# Fitting a nanobody to a DUF3297 protein

A phenylalanine on a short helix marks this site on the target, a DUF3297 family protein from Comamonas. Nearby lie hydrophobic strand residues and several acidic side chains.

Target sequence: MTQPTERPALPDHLSIDPRSPHFVAAVFEHDVGIRFNGQERQDVEEYCVSEGWVKVPAGKTLDRKGRPLLMKLKGTVEAYYR

Starting nanobody: QVQLVESGGGSVQAGGSLRLSCAASGNTIIISIMGWFRQAPGKEREGVAALNTKRGSTYYADSVKGRFTVSLDNAKNTVYLQMNSLKPEDTALYYCAAALAFRSPEELSASSYRYWGQGTQVTVSA

A model of the two together, with the target as the first chain:
């Protein structure tokens, strides 16, 4: 665990959802970028580097409770600070 | 998860000034960029100004450079757009927008932004 005011090491697994056990507030104090298969993604909501996937919205489709439907894309994931 | 509320719109004579405000609430720590967009009737929505909330960098459309200034009050999670030397062609519905972490590098592209406010009307009379 890194200091709250310093740039923490980027987690292997990270989510923007504050209800997720993979949400790490200290990371989001900084400017984080994601490349998927070598290309920047604009729409990542969760990633896992070791398992090789990102979760992104599936267009504008919502589930029965009005929440965005996410799809998992498998590939090479790189997380970095800009 | 993030709500955006614009205020400060109104009517002004050409050459005048207005300041728009956009208050963000909810899970604001995941916001990386806040932007201002505008849409005149019959035109496409266009990017006006944006601010990176983590680094402080600002971005402006050529049509507003030198006249508009975007700024941030981090303590209030509020972004401002100071609009000076207003022209009739600045008349539009102005929207505040927020881009999340893992965002696109295109700061003035509407596709980079996940959350949007309701809009506030700015009308500039000749």
């Amino acid at each position: 665990m890194t200091q709250p005011t310093e740039r923490p090491a980027l987690p292997d697994h990270l989510s923007i959802d504050p209800r997720s056990p993979h949400f790490v507030a200290a990371v989001f104090e900084h400017d984080v970028g994601i490349r998927f298969n070598g290309q920047e993604r604009q729409d990542v909501e969760e990633y896992c580097v070791s398992e090789g996937w990102v979760k992104v919205p599936a267009g504008k489709t919502l589930d029965r409770k009005g929440r965005p439907l996410l799809m998992k894309l498998k590939g090479t994931v790189e997380a970095y600070y800009r | 998860q993030v709500q955006l509320v614009e205020s400060g719109g109104g009517s002004v004579q050409a050459g005048g000034s207005l300041r728009l405000s956009c208050a963000a609430s909810g899970n604001t720590i995941i916001i990386s960029i806040m932007g201002w967009f505008r849409q005149a009737p019959g035109k496409e929505r266009e990017g006006v100004a944006a601010l990176n909330t983590k680094r402080g960098s600002t971005y402006y459309a050529d049509s507003v450079k030198g006249r508009f200034t975007v700024s941030l009050d981090n303590a209030k999670n509020t972004v401002y757009l100071q609009m000076n030397s207003l022209k009739p062609e600045d008349t539009a519905l102005y929207y505040c927008a927020a881009a999340l972490a893992f965002r696109s590098p295109e700061e003035l592209s509407a596709s980079s932004y996940r959350y949007w406010g309701q809009g506030t009307q700015v009308t500039v009379s000749a």

All structures and outcomes here came from a prediction model, with no experimental check. Numbering runs sequentially along each chain, without an antibody scheme. Each candidate carried swaps in the binder and was compared with the reference, the best design up to that point.

## p.Ile29Asp and p.Lys54Tyr

Together, p.Ile29Asp and p.Lys54Tyr were predicted to weaken binding greatly, and no reliable pose emerged. In CDR1, Ile29 had rested on target Ala25 and Phe28, an unpromising place for a charge. In CDR2, Lys54 had hydrogen-bonded to the target's Phe28 backbone and lain against Glu29 and His30. Either loss could have been responsible.

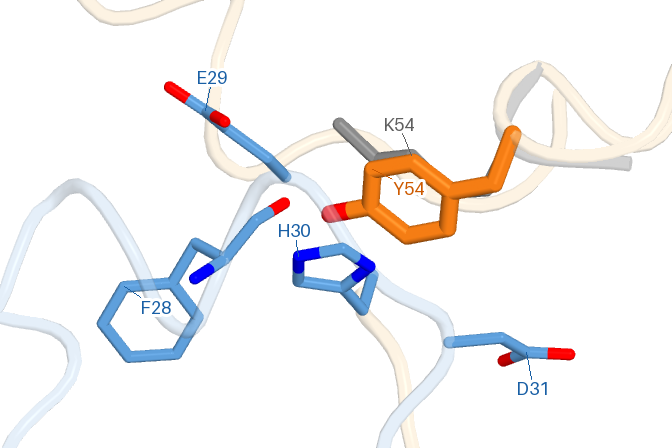
The p.Lys54Tyr swap laid onto the earlier pose, with the old side chain gray, the new orange, and target Phe28, Glu29, His30 and Asp31 blue. The close-ups each come from a single predicted structure, whose polar contacts are dashed; the text follows the consensus of the predictions, so the two can differ.

## p.Phe102Ile and p.Arg103Ser

The CDR3 swaps p.Phe102Ile and p.Arg103Ser left predicted binding about the same. Phe102 had filled a hydrophobic pocket of target Leu14, Ile16, Phe28, Val32, Ile34, Val44 and Tyr47; isoleucine reached only part of it. Ser103 gave up the salt bridge to target Asp31 but took over the backbone pairing with Val32. New hydrogen bonds from binder Ser104 to target Glu40 and Arg82 may have compensated.

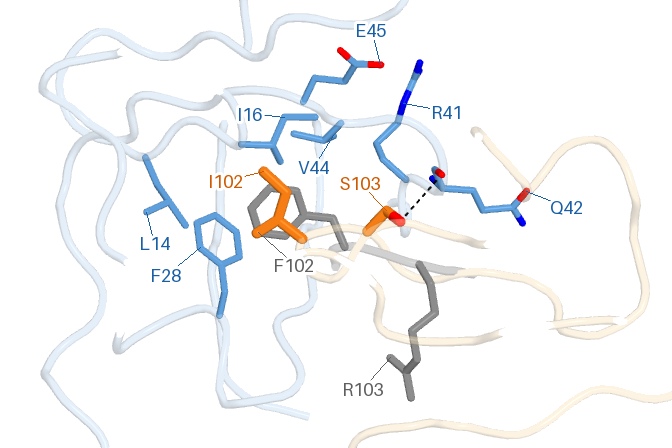
The p.Phe102Ile and p.Arg103Ser swaps near target Ile16, Phe28, Gln42 and Val44.

## p.Phe102Asp and p.Ser104Pro

With p.Phe102Asp and p.Ser104Pro, the model found binding far less likely and could not place the nanobody convincingly. Burying a carboxylate in the pocket was probably costly, though proline could also have distorted the loop where Ser104 had met target Gln42.

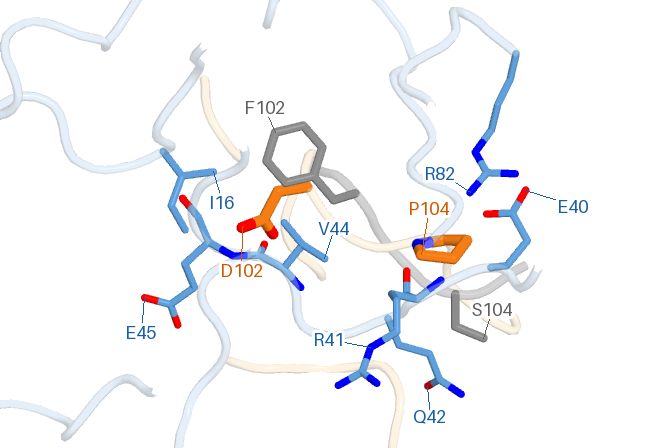
The p.Phe102Asp and p.Ser104Pro swaps laid onto the earlier pose near target Ile16, Gln42 and Val44.

## p.Ile30Val and p.Ile33Glu

The CDR1 pair p.Ile30Val and p.Ile33Glu was predicted to strengthen binding and became the reference. Valine kept isoleucine's contacts with target Ile16 and Phe28, while position 33 made no lasting contact either way. Elsewhere, binder Ser112 gained a hydrogen bond to target Gln42, and binder Arg103 eased away from the positive charge of target Arg82. The benefit may have been indirect, and neither swap could be credited alone.

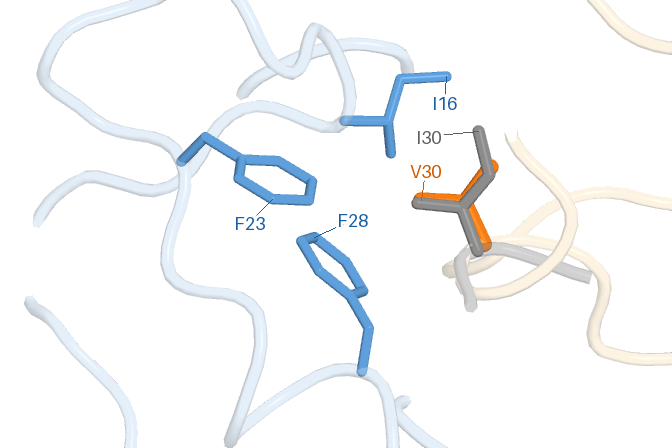
The p.Ile30Val swap beside target Ile16, Phe23 and Phe28.

## p.Phe102His and p.Pro105Leu

Combining p.Phe102His with p.Pro105Leu sharply weakened predicted binding, leaving no trustworthy pose. Histidine offered a smaller, more polar ring to the hydrophobic pocket. Pro105 had no stable target contact but may have held CDR3 in shape.

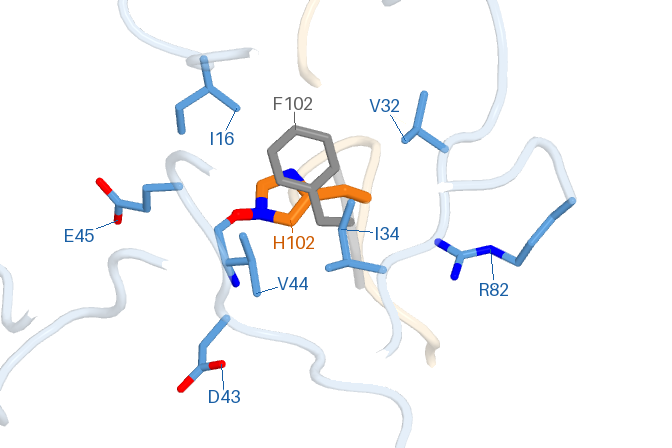
The p.Phe102His swap among target Ile16, Val32, Ile34 and Val44.

## p.Phe102Ile

On its own, p.Phe102Ile made binding less likely, by the model. Isoleucine retained target Ile16, Ile34 and Val44 but lost the rest of the pocket and the backbone bond to Val32. Hydrophobicity was apparently not enough without the ring's reach. The earlier neutral result had included Ser103 and a different reference.

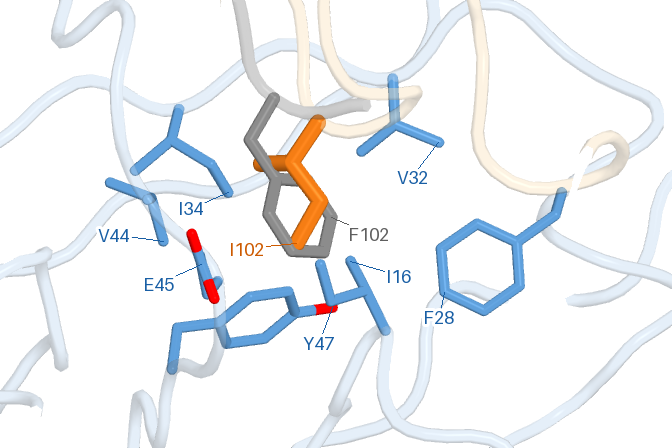
The p.Phe102Ile swap among target Ile16, Phe28, Ile34, Val44 and Tyr47.

## p.Ser111Phe

Predicted binding hardly moved with p.Ser111Phe in CDR3. Serine had only grazed target Gln42, and the ring found no consistent partner, so the reference stood.

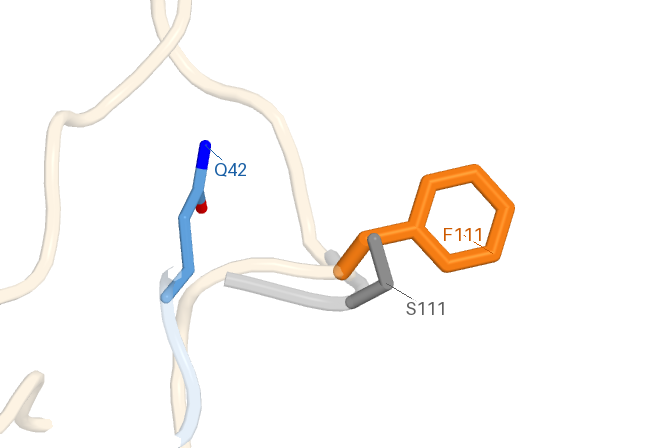
The p.Ser111Phe swap near target Gln42.

## p.Arg55Phe and p.Arg114Glu

The candidate carrying p.Arg55Phe and p.Arg114Glu was far less likely to bind, by the model, and had no dependable pose. Arg55 in CDR2 had formed a salt bridge with target Asp31, and Arg114 in CDR3 with target Glu45. Neither replacement could do so, and Glu114 might have repelled its former partner.

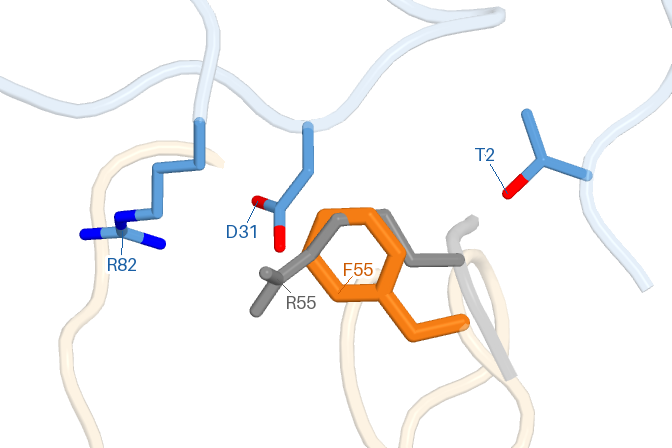
The p.Arg55Phe swap near target Asp31 and Arg82.

## p.Ser104Ala

The small swap p.Ser104Ala strengthened predicted binding and was carried forward. Like serine in the reference, alanine lay against target Glu40, but its backbone also hydrogen-bonded to Arg41 and Gln42. Dropping the hydroxyl perhaps let the main chain settle against this target loop.

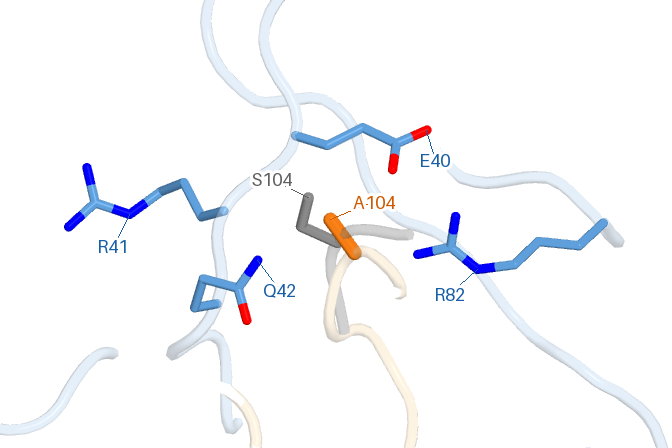
The p.Ser104Ala swap beside target Glu40, Arg41 and Gln42.

## p.Glu106Asp

Shortening a CDR3 acid through p.Glu106Asp was predicted to weaken binding. Both side chains merely brushed target Gln42. Binder Ile29 shifted from target Phe23 and Glu29 to Ala25, but the contacts offered no clear explanation.

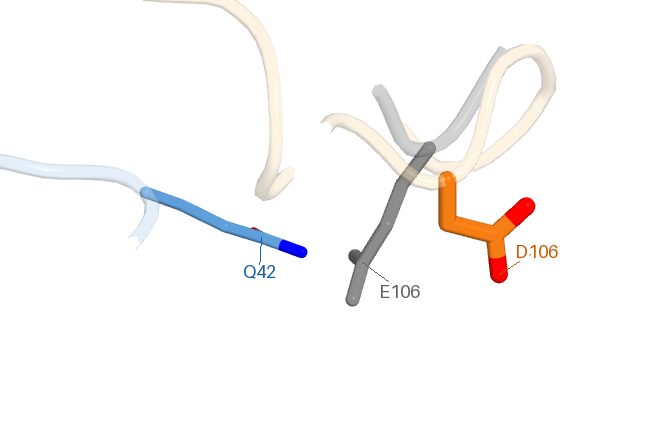
The p.Glu106Asp swap near target Gln42.

## p.Arg55Ser

By the model, p.Arg55Ser made binding less likely. The salt bridge to target Asp31 disappeared, and serine, presumably too short, put nothing in its place. Binder Ala104 also lost its bond to target Gln42.

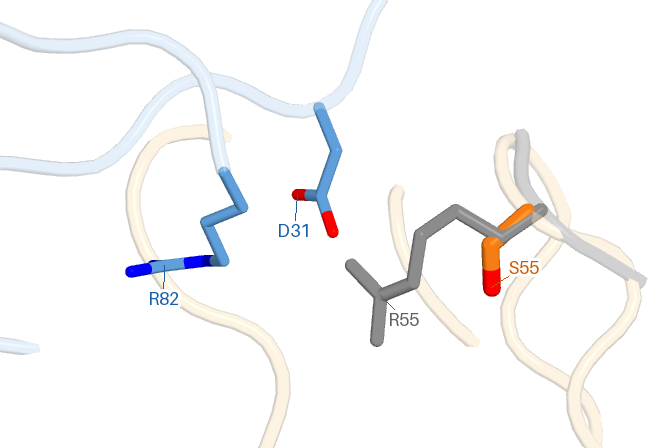
The p.Arg55Ser swap near target Asp31 and Arg82.

## p.Asn27Thr and p.Arg114Gln

A large drop in predicted binding followed p.Asn27Thr and p.Arg114Gln, with no credible pose. Asn27 in CDR1 had hydrogen-bonded to the target's Ile16 backbone and leaned on Pro18. Arg114 lay against target Pro68 in this reference. Losing either the amide's reach or the arginine's charge could have mattered.

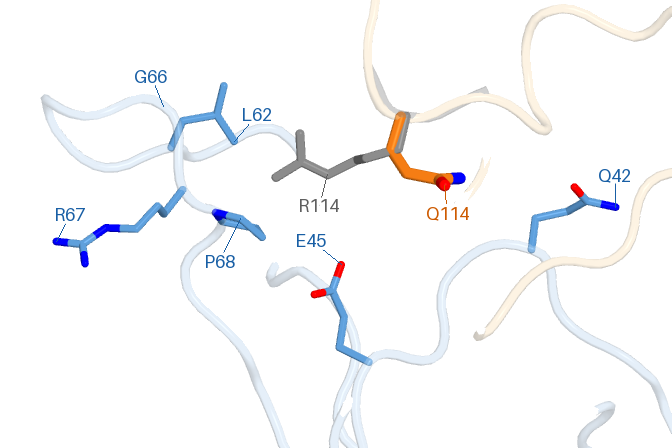
The p.Arg114Gln swap laid onto the earlier pose near target Gln42, Glu45 and Pro68.

## p.Arg114Phe

The single swap p.Arg114Phe was predicted to weaken binding substantially. The ring met target Pro57 instead of Pro68, and binder Phe102 lost its backbone pairing with target Val32. A long, positive side chain seemed better suited to the neighbourhood of target Glu45, even though the salt bridge was not seen in every reference.

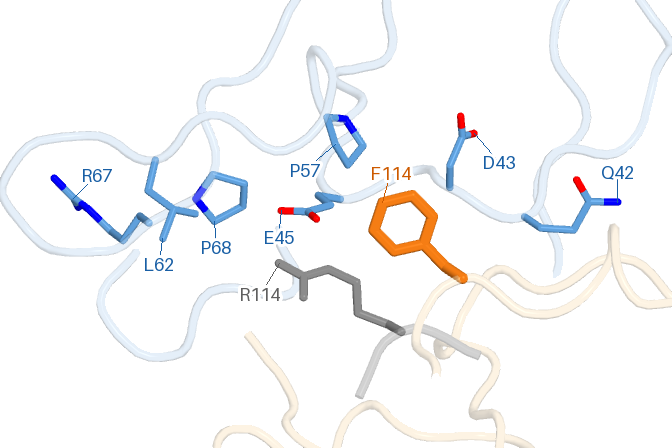
The p.Arg114Phe swap near target Glu45, Pro57 and Pro68.

## p.Ser32Ala and p.Glu106Asp

Pairing p.Ser32Ala with p.Glu106Asp made binding more likely, by the model, and both entered the reference. Binder position 32, in CDR1, still only skimmed target Asp31, and Asp106 had no persistent contact, but binder Arg103 regained its salt bridge to Asp31. Because Asp106 alone had hurt the same reference, Ala32 probably supplied the gain, alone or in combination, perhaps by adjusting the loops.

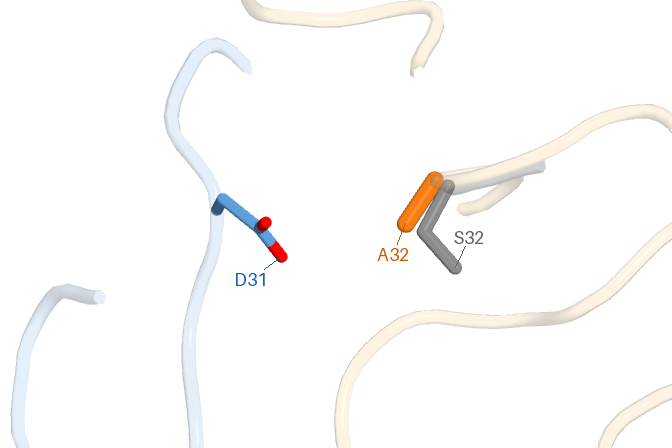
The p.Ser32Ala swap near target Asp31.

## p.Arg55His

With p.Arg55His, predicted binding was essentially unchanged, and arginine stayed. Histidine lost the salt bridge but still packed against target Asp31 and hydrogen-bonded to the Arg82 backbone. Set beside the serine result, this suggested that reach and hydrogen bonding could stand in for charge.

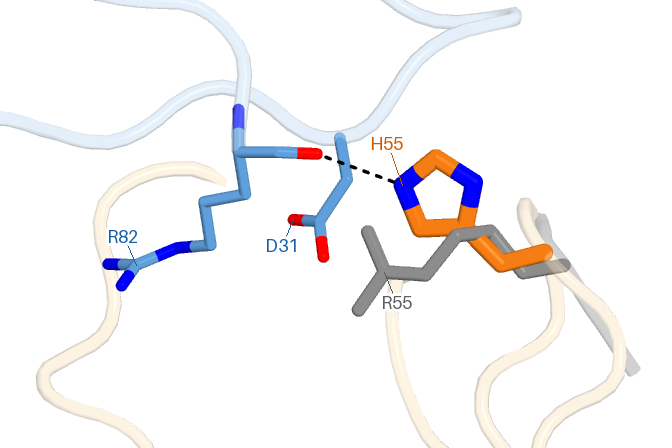
The p.Arg55His swap beside target Asp31 and Arg82.

## p.Ala101Gly

Removing a methyl group through p.Ala101Gly greatly weakened predicted binding. Alanine had touched target Phe28; glycine instead paired with the backbone of target Val32. Binder Arg103 lost its bonds to target Asp31 and Arg82, and Ala104 left target Glu40, suggesting that a more flexible CDR3 had slipped.

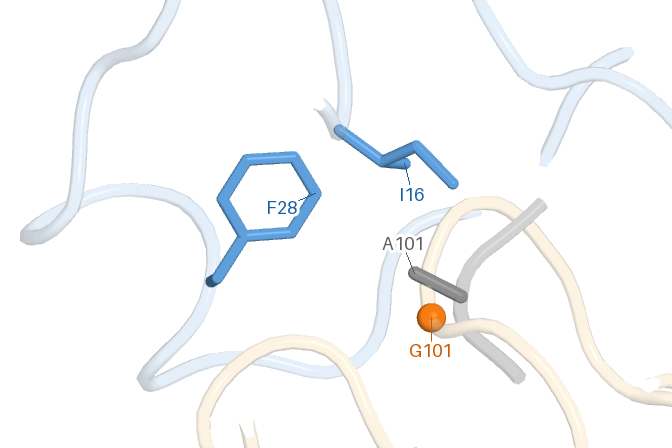
The p.Ala101Gly swap near target Ile16 and Phe28.

## p.Asn27Ser and p.Val30Met

The model rated p.Asn27Ser with p.Val30Met far less likely to bind. Serine lost the hydrogen bond to the target's Ile16 backbone and scarcely reached Pro18. Methionine kept target Ile16 but traded Phe28 for Pro18 and Phe23. Either change might have unseated CDR1.

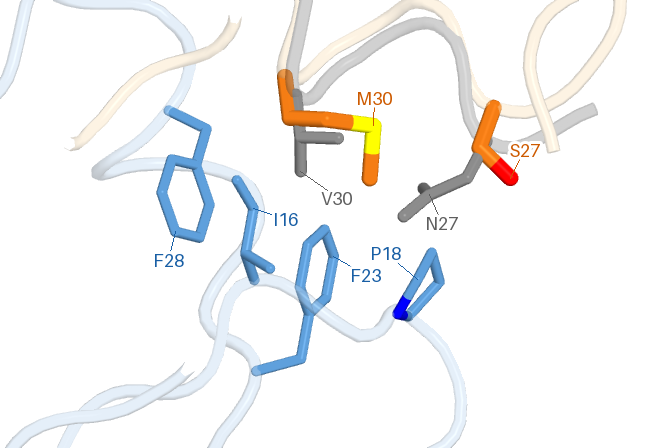
The p.Val30Met and p.Asn27Ser swaps near target Ile16, Pro18, Phe23 and Phe28.

## p.Arg55His and p.Phe102Met

Predicted binding fell steeply with p.Arg55His and p.Phe102Met. His55 behaved as it had alone, when it was neutral, which pointed to methionine. Met102 held the strand residues Val32, Ile34 and Tyr47 of the target but lost Leu14, Ile16 and Phe28. The flexible chain apparently could not span the pocket as the ring had.

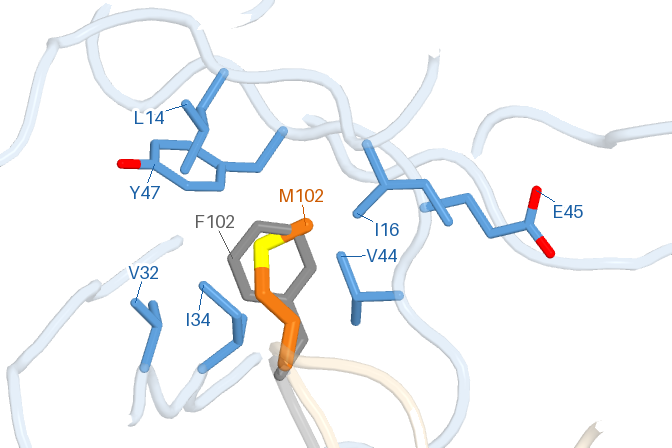
The p.Phe102Met swap among target Leu14, Ile16, Val32, Ile34 and Tyr47.

## p.Ala32Val and p.Arg103Tyr

Together, p.Ala32Val and p.Arg103Tyr were expected to weaken binding severely. The binder's new valine pressed on target Asp31, while Tyr103 kept the backbone bond to target Arg82 but lost the Asp31 salt bridge. Binder Ala104 shed its backbone bonds to target Arg41 and Gln42. Since Ser103 had been tolerated in an earlier pair, added bulk at either position may have mattered more than charge.

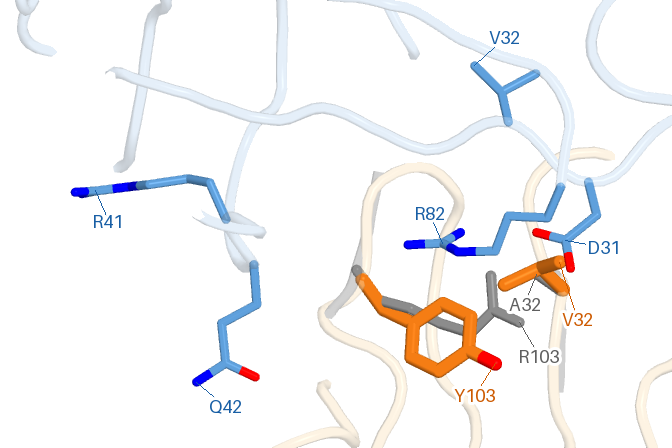
The p.Arg103Tyr and p.Ala32Val swaps near target Asp31, Gln42 and Arg82.

## What the predictions favored

The best design carried p.Ile30Val, p.Ser32Ala, p.Ile33Glu, p.Ser104Ala and p.Glu106Asp. By the model, it was far more likely to bind than the starting nanobody, and its interface was confidently placed.

Final sequence: QVQLVESGGGSVQAGGSLRLSCAASGNTIVIAEMGWFRQAPGKEREGVAALNTKRGSTYYADSVKGRFTVSLDNAKNTVYLQMNSLKPEDTALYYCAAALAFRAPDELSASSYRYWGQGTQVTVSA

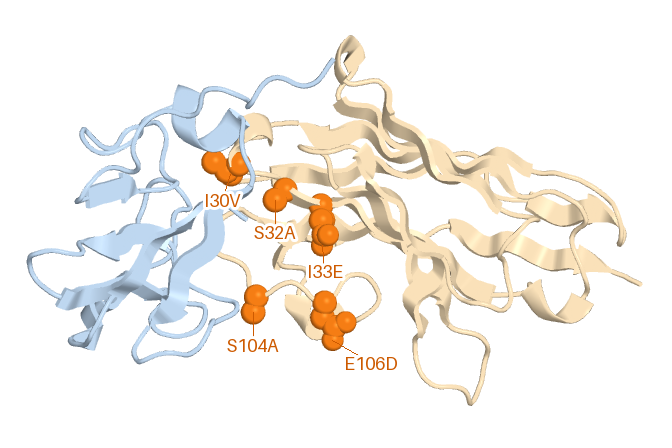
The final complex, with the target pale blue, the binder pale orange and side chains that differ from the start as orange spheres.

The predictions favored phenylalanine at binder position 102, spanning the pocket from target Phe28 to Tyr47 and pairing with the Val32 backbone. Binder Ala101, Ile29 and Val30 supplied compact hydrophobic cover for target Phe28, and Asn27 bonded to the target's Ile16 backbone, although positions 27, 29 and 30 were only changed in pairs.

At the acidic rim, they favored arginine at binder position 114 near target Glu45 and a hydrogen-bond donor with reach, arginine or histidine, at 55 near target Asp31, supported by binder Arg103. Alanine suited binder position 104 and probably 32, where the gains seemed to come from how the loops sat.

The changes to avoid, by the model, were replacing Phe102, or introducing glycine at 101, serine at 55 or phenylalanine at 114. Added bulk at 32 or 103 was also suspect.